A helical minibinder against an archaeal thioredoxin-like protein

The target is a thioredoxin-like fold domain-containing protein from unclassified archaea: MVLKSDRLFNSCKSMECRQKSRNERQAEVRIMTKKNANNNVLTVFTMPNCPNCPKVKEKCEEISKELGLEFKIVNIKEDPLEGLMYQVMETPSIALNDETLFFAENPSRAEIKKAIKMNLK

The starting binder has 91 residues: GSSDDDELIKDIALEMYDELLKILESLGFPKKKKRLKKMGRDKFAEAFVDLLKFIGFYDEFAEALRKNKGDKEKQAKIFKDFIEESLKKNA

Predicted structure:
Amino acid sequence: MVLKSDRLFNSCKSMECRQKSRNERQAEVRIMTKKNANNNVLTVFTMPNCPNCPKVKEKCEEISKELGLEFKIVNIKEDPLEGLMYQVMETPSIALNDETLFFAENPSRAEIKKAIKMNLK
Amino acid sequence: GSSDDDELIKDIALEMYDELLKILESLGFPKKKKRLKKMGRDKFAEAFVDLLKFIGFYDEFAEALRKNKGDKEKQAKIFKDFIEESLKKNA
């Protein structure tokens, strides 16, 4: 199936389009690099006696390494103000930058990656 | 917790909201200040009560406020001490 507009758009969704000029490719790389820059922080909120927390921490750490994100763990028993600021009342919870994406959930790796990619700076 | 204790905690959180914004600025926590400002006074007060219940500090915090009923300076200090301890661990 050859859908030229879809192929161009889909190729850009999955990264680079070979048909683009050098200047366009360099601009897209610069934009993607800025979006994935060191300023993106993935945070997992935890507390003691949290059965799902170990698995979610493991998934998020792996994903942060894969996507080049800073990775941070917040124990809301030790830092309750930080939990409050993200409106986190239950654990595990997952935030990207200033926005909590999952409250009290154990989402799949695919779900976490999708949410992150939709919300990168 | 009782509805009277909820209201006592909400009242101090509402009263201290603006001071907390100043504390966060002066101590160098601009991201926390921005998030607190976005949350707003009323939502902060509700969230603060719920968080104290979640982390198991509700009864202790409420009792401290009750023992100092009518003493606004001491109640403000109780709130500030809780906040500053939390900020210390974040440093």

The site centres on a short target helix bearing the nonpolar Pro80, Leu81, Leu84 and Met85, along with Glu82 and Tyr86. The surrounding target loops supply nonpolar Met47, Ile76 and Met89, polar Gln87, and charged Lys77, Glu78, Asp79 and Asp98. The starting binder meets this surface with its second, third and fifth helices.

All structures and changes in binding described here are predictions, not measurements. Each variant is made from and compared with the parent sequence, meaning the best design up to that point.

1. F54I and N90L are made together. Binder Phe54, in helix 3, lies against target Met47, Ile76 and Met89, and Asn90, in helix 5, against target Asp79. The pair is predicted to be tolerated, without gain, and the parent sequence stands. Ile54 keeps the methionines but loses Ile76, while Leu90 stays on Asp79. Elsewhere, binder Leu20 reaches target Leu81 and binder Leu51 leaves target Met89. An aromatic ring at 54 appears dispensable.

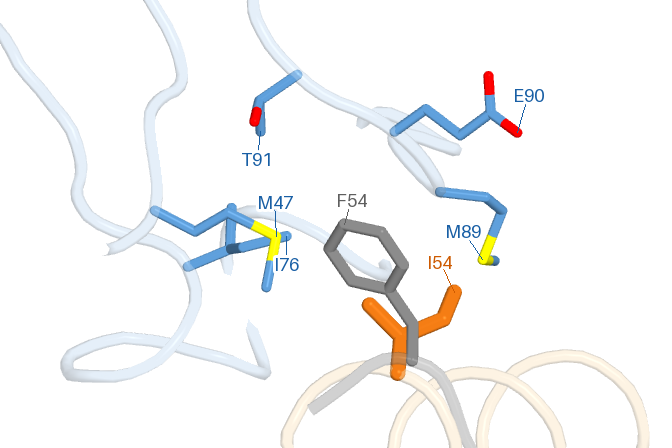
F54I near target Met47, Ile76 and Met89, with the old side chain in gray, the new one in orange and target residues in blue. In every panel, a dashed line is a polar contact in that particular model; the text goes by what most predictions agree on, which may be fewer bonds.

2. M39L alters a helix 2 methionine that touches target Leu84, Met85 and Gln87. Predicted affinity is essentially unchanged, and the mutation is not kept. Leu39 retains only Gln87, and binder Ile55 loses target Lys77. A shorter, branched side chain seems adequate here, perhaps because it is still nonpolar.

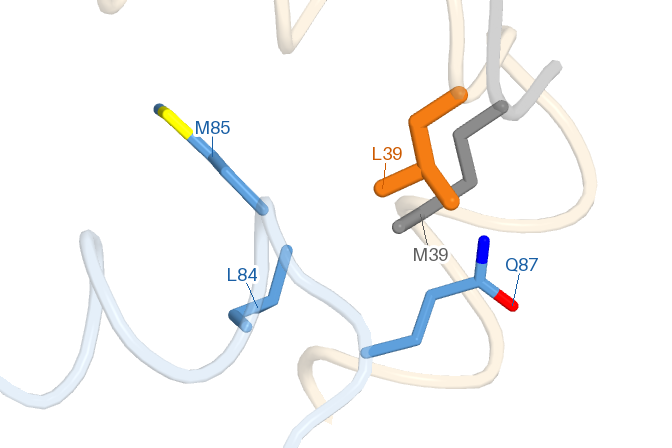
M39L beside target Leu84, Met85 and Gln87.

3. N90K puts a positive charge where binder Asn90 rests on target Asp79. The variant comes out level in the prediction and is set aside. Lys90 touches Asp79 without forming a salt bridge, which may be why the opposite charges bring no benefit. Binder Ile55 again loses target Lys77.

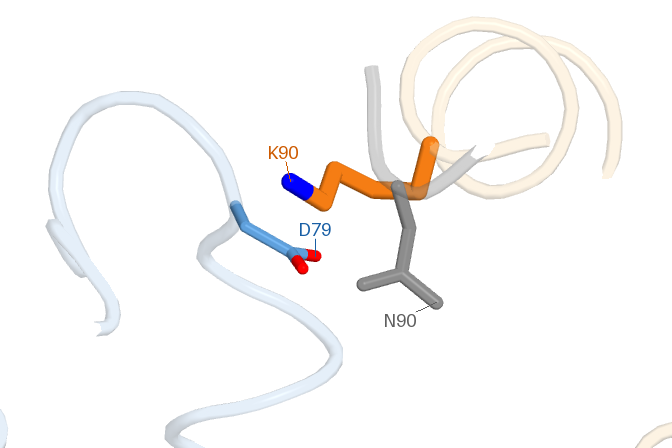
N90K beside target Asp79.

4. L51I and I55D both change helix 3, where Leu51 contacts target Pro80, Leu84 and Met89, and Ile55 contacts target Lys77 and Pro80. The variant underperforms in silico and is dropped. Ile51 loses Pro80. Asp55 keeps Pro80 and makes a backbone hydrogen bond with Lys77, but no salt bridge. Poorer nonpolar cover of the proline is a plausible cause, though either mutation could be responsible.

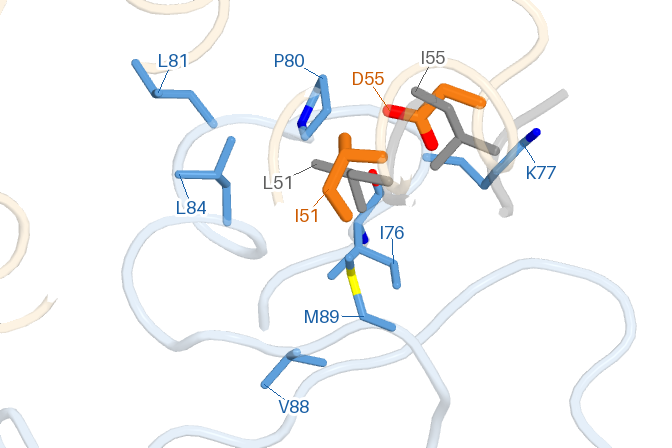
L51I and I55D among target Lys77, Pro80, Leu84 and Met89.

5. R35D reverses a charge in helix 2. Binder Arg35 lies along target Met85, Tyr86 and Asp98, with a hydrogen bond to the tyrosine and a salt bridge to the aspartate. Predicted affinity decreases, so arginine stays. Asp35 merely grazes Met85, and new contacts from binder Ile55 to target Ile76 and binder Phe57 to target Lys77 do not compensate. Aspartate is probably both too short and unsuitably charged for a position facing Asp98.

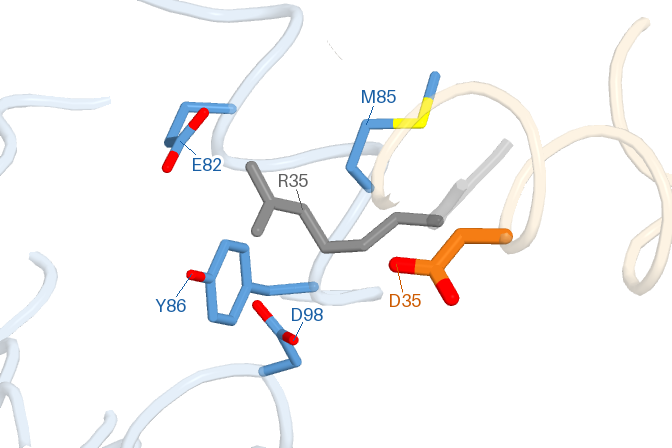
R35D with target Glu82, Met85, Tyr86 and Asp98.

6. L36E places a carboxylate where Leu36, in helix 2, sits against target Met85. The mutation is predicted to be severely damaging and is discarded. No reliable arrangement of the complex emerges, so new contacts cannot be described. A likely explanation is the cost of stripping water from a charge at a nonpolar contact.

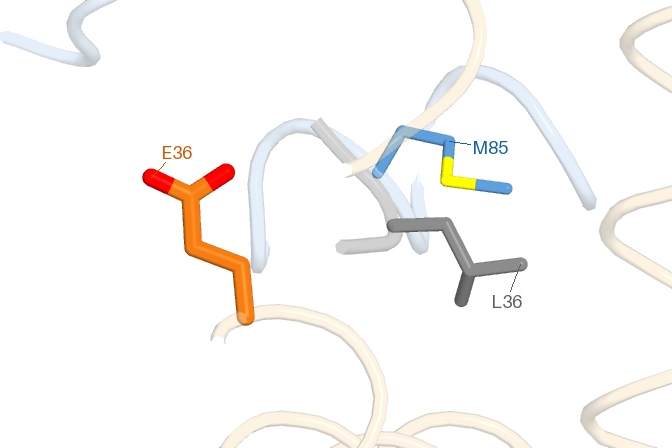
L36E near target Met85, with the variant overlaid on the parent's pose.

7. L36D is combined with L51I, replacing the binder leucine on target Met85 and the one on target Pro80, Leu84 and Met89. The variant comes out far behind in the prediction and is not kept. Its placement on the target is uncertain. By analogy with L36E, the acid at 36 may suffice to explain the loss, but its effect is not separated from that of L51I.

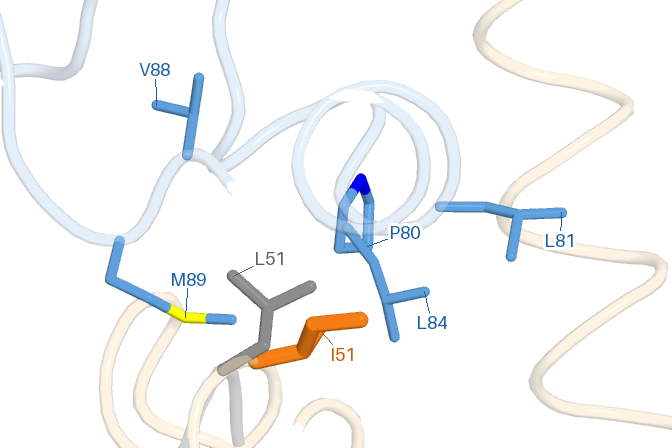
L51I near target Pro80, Leu84 and Met89, with the variant overlaid on the parent's pose.

8. L51T gives the binder a smaller, partly polar residue in place of the leucine touching target Pro80, Leu84 and Met89. It is predicted to be advantageous and enters the parent sequence. Thr51 keeps Pro80 and Leu84 and releases Met89, while binder Phe54 gains target Thr91 and binder Ile55 gains target Ile76. The reduced bulk may let this end of helix 3 settle closer to the target loops.

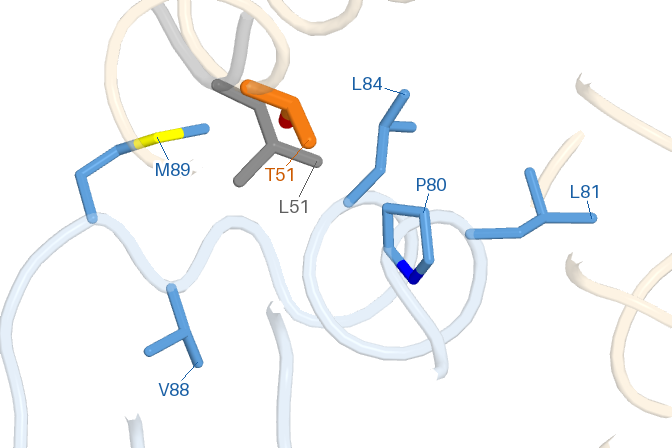
L51T among target Pro80, Leu81, Leu84 and Met89.

9. M39K exchanges binder Met39, now touching target Leu84 and Gln87, for a similarly flexible but charged side chain. Predicted affinity decreases sharply, and methionine is retained. The modelled complex has no dependable geometry. Since leucine is tolerated here, the trouble is probably a charge beside nonpolar Leu84 rather than the loss of methionine itself.

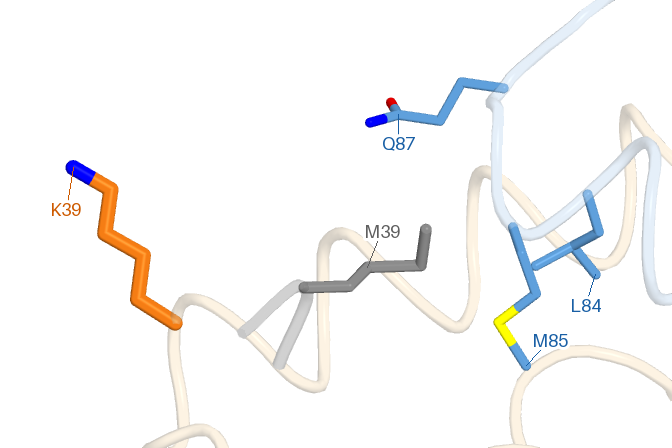
M39K near target Leu84, Met85 and Gln87, with the variant superposed on the parent's pose.

10. N90S shortens binder Asn90, which in the current parent sequence hydrogen-bonds to target Asp79. The variant outperforms in silico and is carried forward. Ser90 bonds to the same aspartate, so the contacts alone do not explain the gain. A compact hydroxyl may make that bond with better geometry, whereas the leucine and lysine tried earlier only touch Asp79.

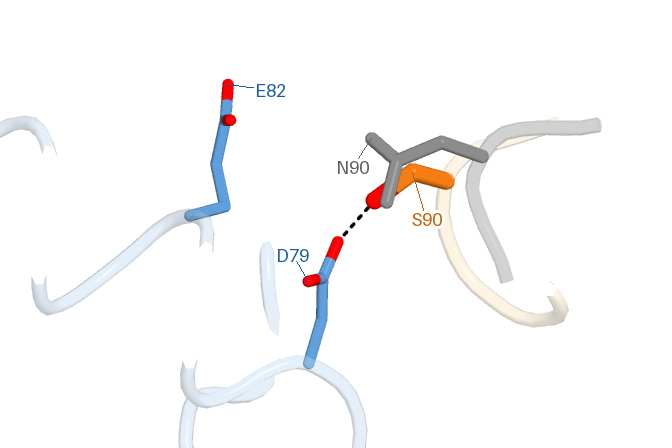
N90S with target Asp79 and Glu82.

11. L24V accompanies F44Y. Leu24, in helix 1, only brushes target Leu81 and Met85, while Phe44, in helix 3, rests on target Leu84. The pair is predicted to be damaging and is dropped. Val24 brushes Leu81 alone and Tyr44 stays on Leu84, but binder Ile83 loses target Leu81 and binder Lys89 loses target Asp79. These losses suggest that altered packing within the binder shifts helix 5, through either mutation or both.

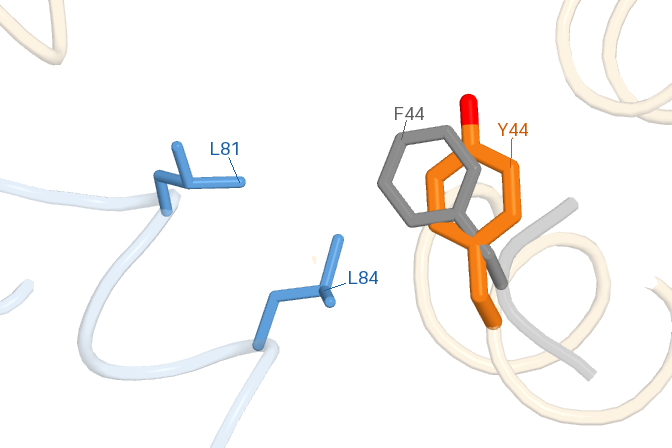
F44Y beside target Leu81 and Leu84.

12. L24R is paired with R35K. Binder Leu24 lies at the fringe of target Leu81 and Met85. Binder Arg35 contacts target Met85, Tyr86 and Asp98, hydrogen-bonding to the backbones of Met85 and Asp98 and pairing with the latter's charge. The variant underperforms badly in silico and is discarded. No trustworthy binding mode is found. Arginine at 24 may disrupt the binder's nonpolar interior, and lysine at 35 cannot reproduce arginine's spread of hydrogen bonds, but their shares in the loss are unknown.

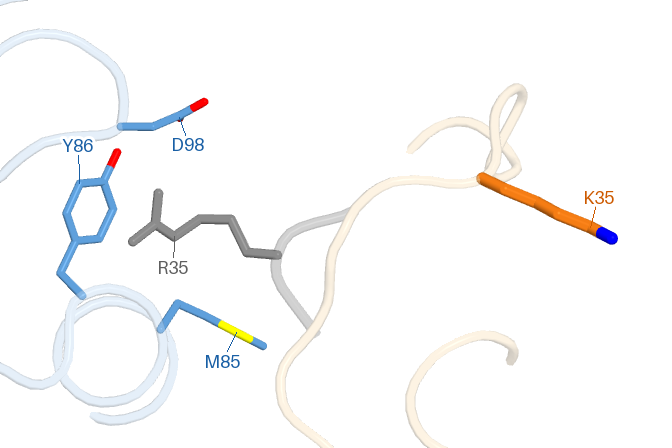
R35K near target Met85, Tyr86 and Asp98, with the variant superposed on the parent's pose.

13. A47L enlarges a helix 3 alanine that touches target Leu84. Predicted affinity increases, and the mutation joins the parent sequence. Leu47 keeps Leu84 and extends to target Gln87 and Met89, while binder Thr51 gives up Leu84. Leucine appears to fill space that alanine leaves open, burying more nonpolar surface.

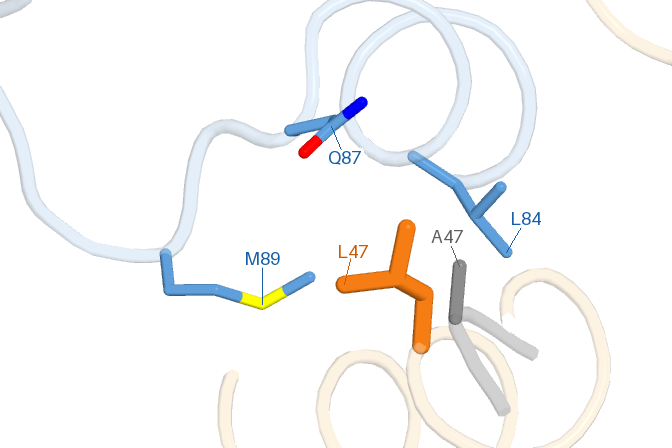
A47L among target Leu84, Gln87 and Met89.

14. K89H replaces binder Lys89, which lies in helix 5 against target Glu78 and Asp79. The mutation is predicted to be neutral and is not adopted. His89 preserves these contacts and adds a hydrogen bond to the Glu78 backbone. At the rim of an interface, such a bond may do little more than replace one made with water.

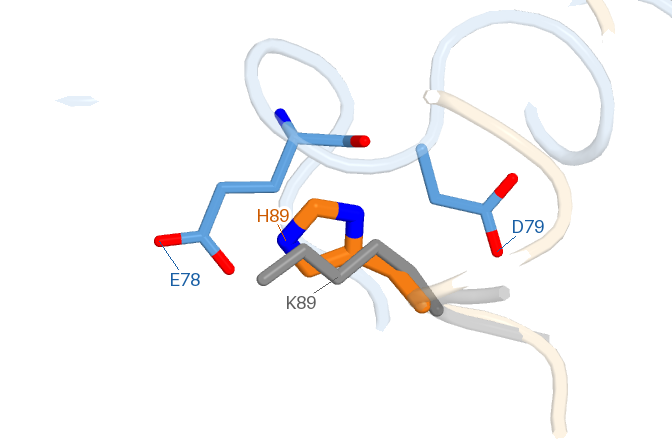
K89H beside target Glu78 and Asp79.

15. I83F introduces an aromatic ring where Ile83, in helix 5, meets target Leu81. The variant comes out behind in the prediction, and isoleucine remains. Phe83 still touches Leu81, but target Asp79 loses its hydrogen bond from binder Ser86 and its contact with binder Lys89. Binder Leu36 also parts from target Met85. The ring probably wedges the surfaces apart.

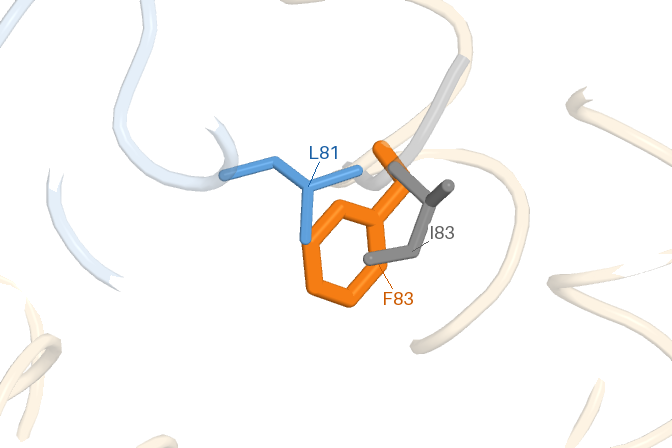
I83F beside target Leu81.

16. F54W enlarges binder Phe54, which now spans target Met47, Ile76, Met89, Glu90 and Thr91. The mutation is predicted to be strongly damaging and is rejected. Trp54 keeps Met47, Ile76 and Met89 and hydrogen-bonds to the Met89 backbone, but loses Glu90 and Thr91. Binder Lys38 gains a salt bridge with target Glu99, yet binder Arg35 loses its bonds to the target backbone at Met85 and Asp98, and binder Asp50 leaves target Met89. Accommodating the indole seems to displace the binder at the expense of better interactions.

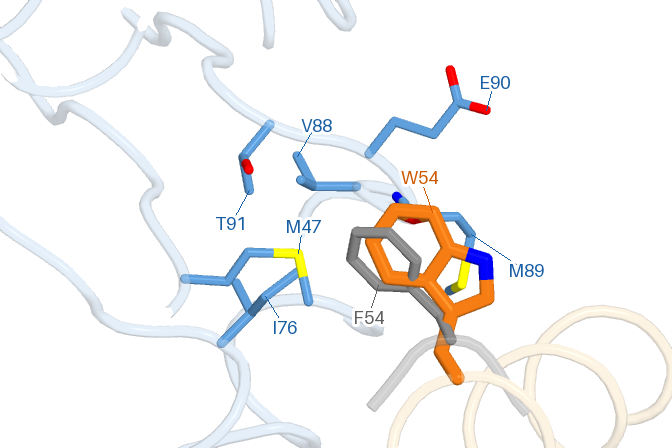
F54W among target Met47, Ile76, Met89, Glu90 and Thr91.

17. F54A and F57E each remove a binder ring. Phe54 covers target Met47, Ile76 and Met89 through Thr91, whereas Phe57, in helix 4, has no persistent partner on the target. The variant comes out ahead in the prediction and becomes the parent sequence. Ala54 touches only Met89 and binder Lys32 loses target Met85, but Glu57 forms a salt bridge with target Lys77. The ion pair may outweigh the lost packing, or less bulk at 54 may ease the fit; neither mutation is tested alone.

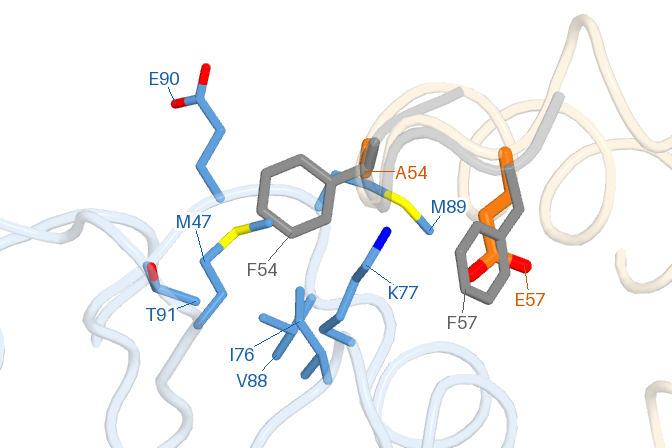
F54A and F57E with target Met47, Ile76, Lys77 and Met89.

The best design carries A47L, L51T, F54A, F57E and N90S. It comes out far ahead of the starting binder in the prediction, and its interface is modelled with confidence.

Its sequence is: GSSDDDELIKDIALEMYDELLKILESLGFPKKKKRLKKMGRDKFAELFVDTLKAIGEYDEFAEALRKNKGDKEKQAKIFKDFIEESLKKSA

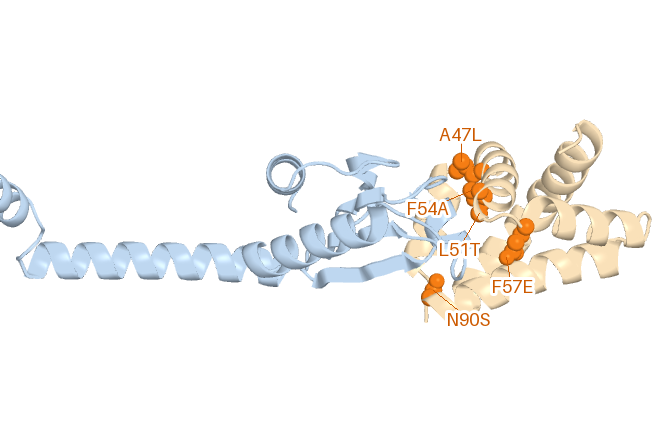
The whole final complex, with the target in pale blue, the binder in pale orange and the side chains that differ from the start as orange spheres.

The predictions favor a binder that covers the target's short helix with closely fitted nonpolar side chains. Binder Leu36 and Met39 cover target Met85, and binder Met39, Phe44, Leu47 and Phe48 surround target Leu84, with leucine preferred to alanine at 47. Binder Ile83 and Leu87 meet target Leu81, while binder Thr51, Ile55 and Phe82 enclose target Pro80, with threonine preferred to leucine at 51.

Around this centre they favor matched polar groups. Binder Arg35 engages target Asp98 and the nearby backbone, binder Lys32 pairs with target Glu82, and binder Glu57, introduced together with Ala54, pairs with target Lys77. The small hydroxyl side chains of binder Ser86 and Ser90 suit target Asp79.

The changes to avoid, by the same predictions, are an acid at binder position 35 or 36, lysine at 39, and extra bulk in the form of tryptophan at 54 or phenylalanine at 83. A larger side chain appears to help where it fills a gap and leaves the surrounding hydrogen bonds in place.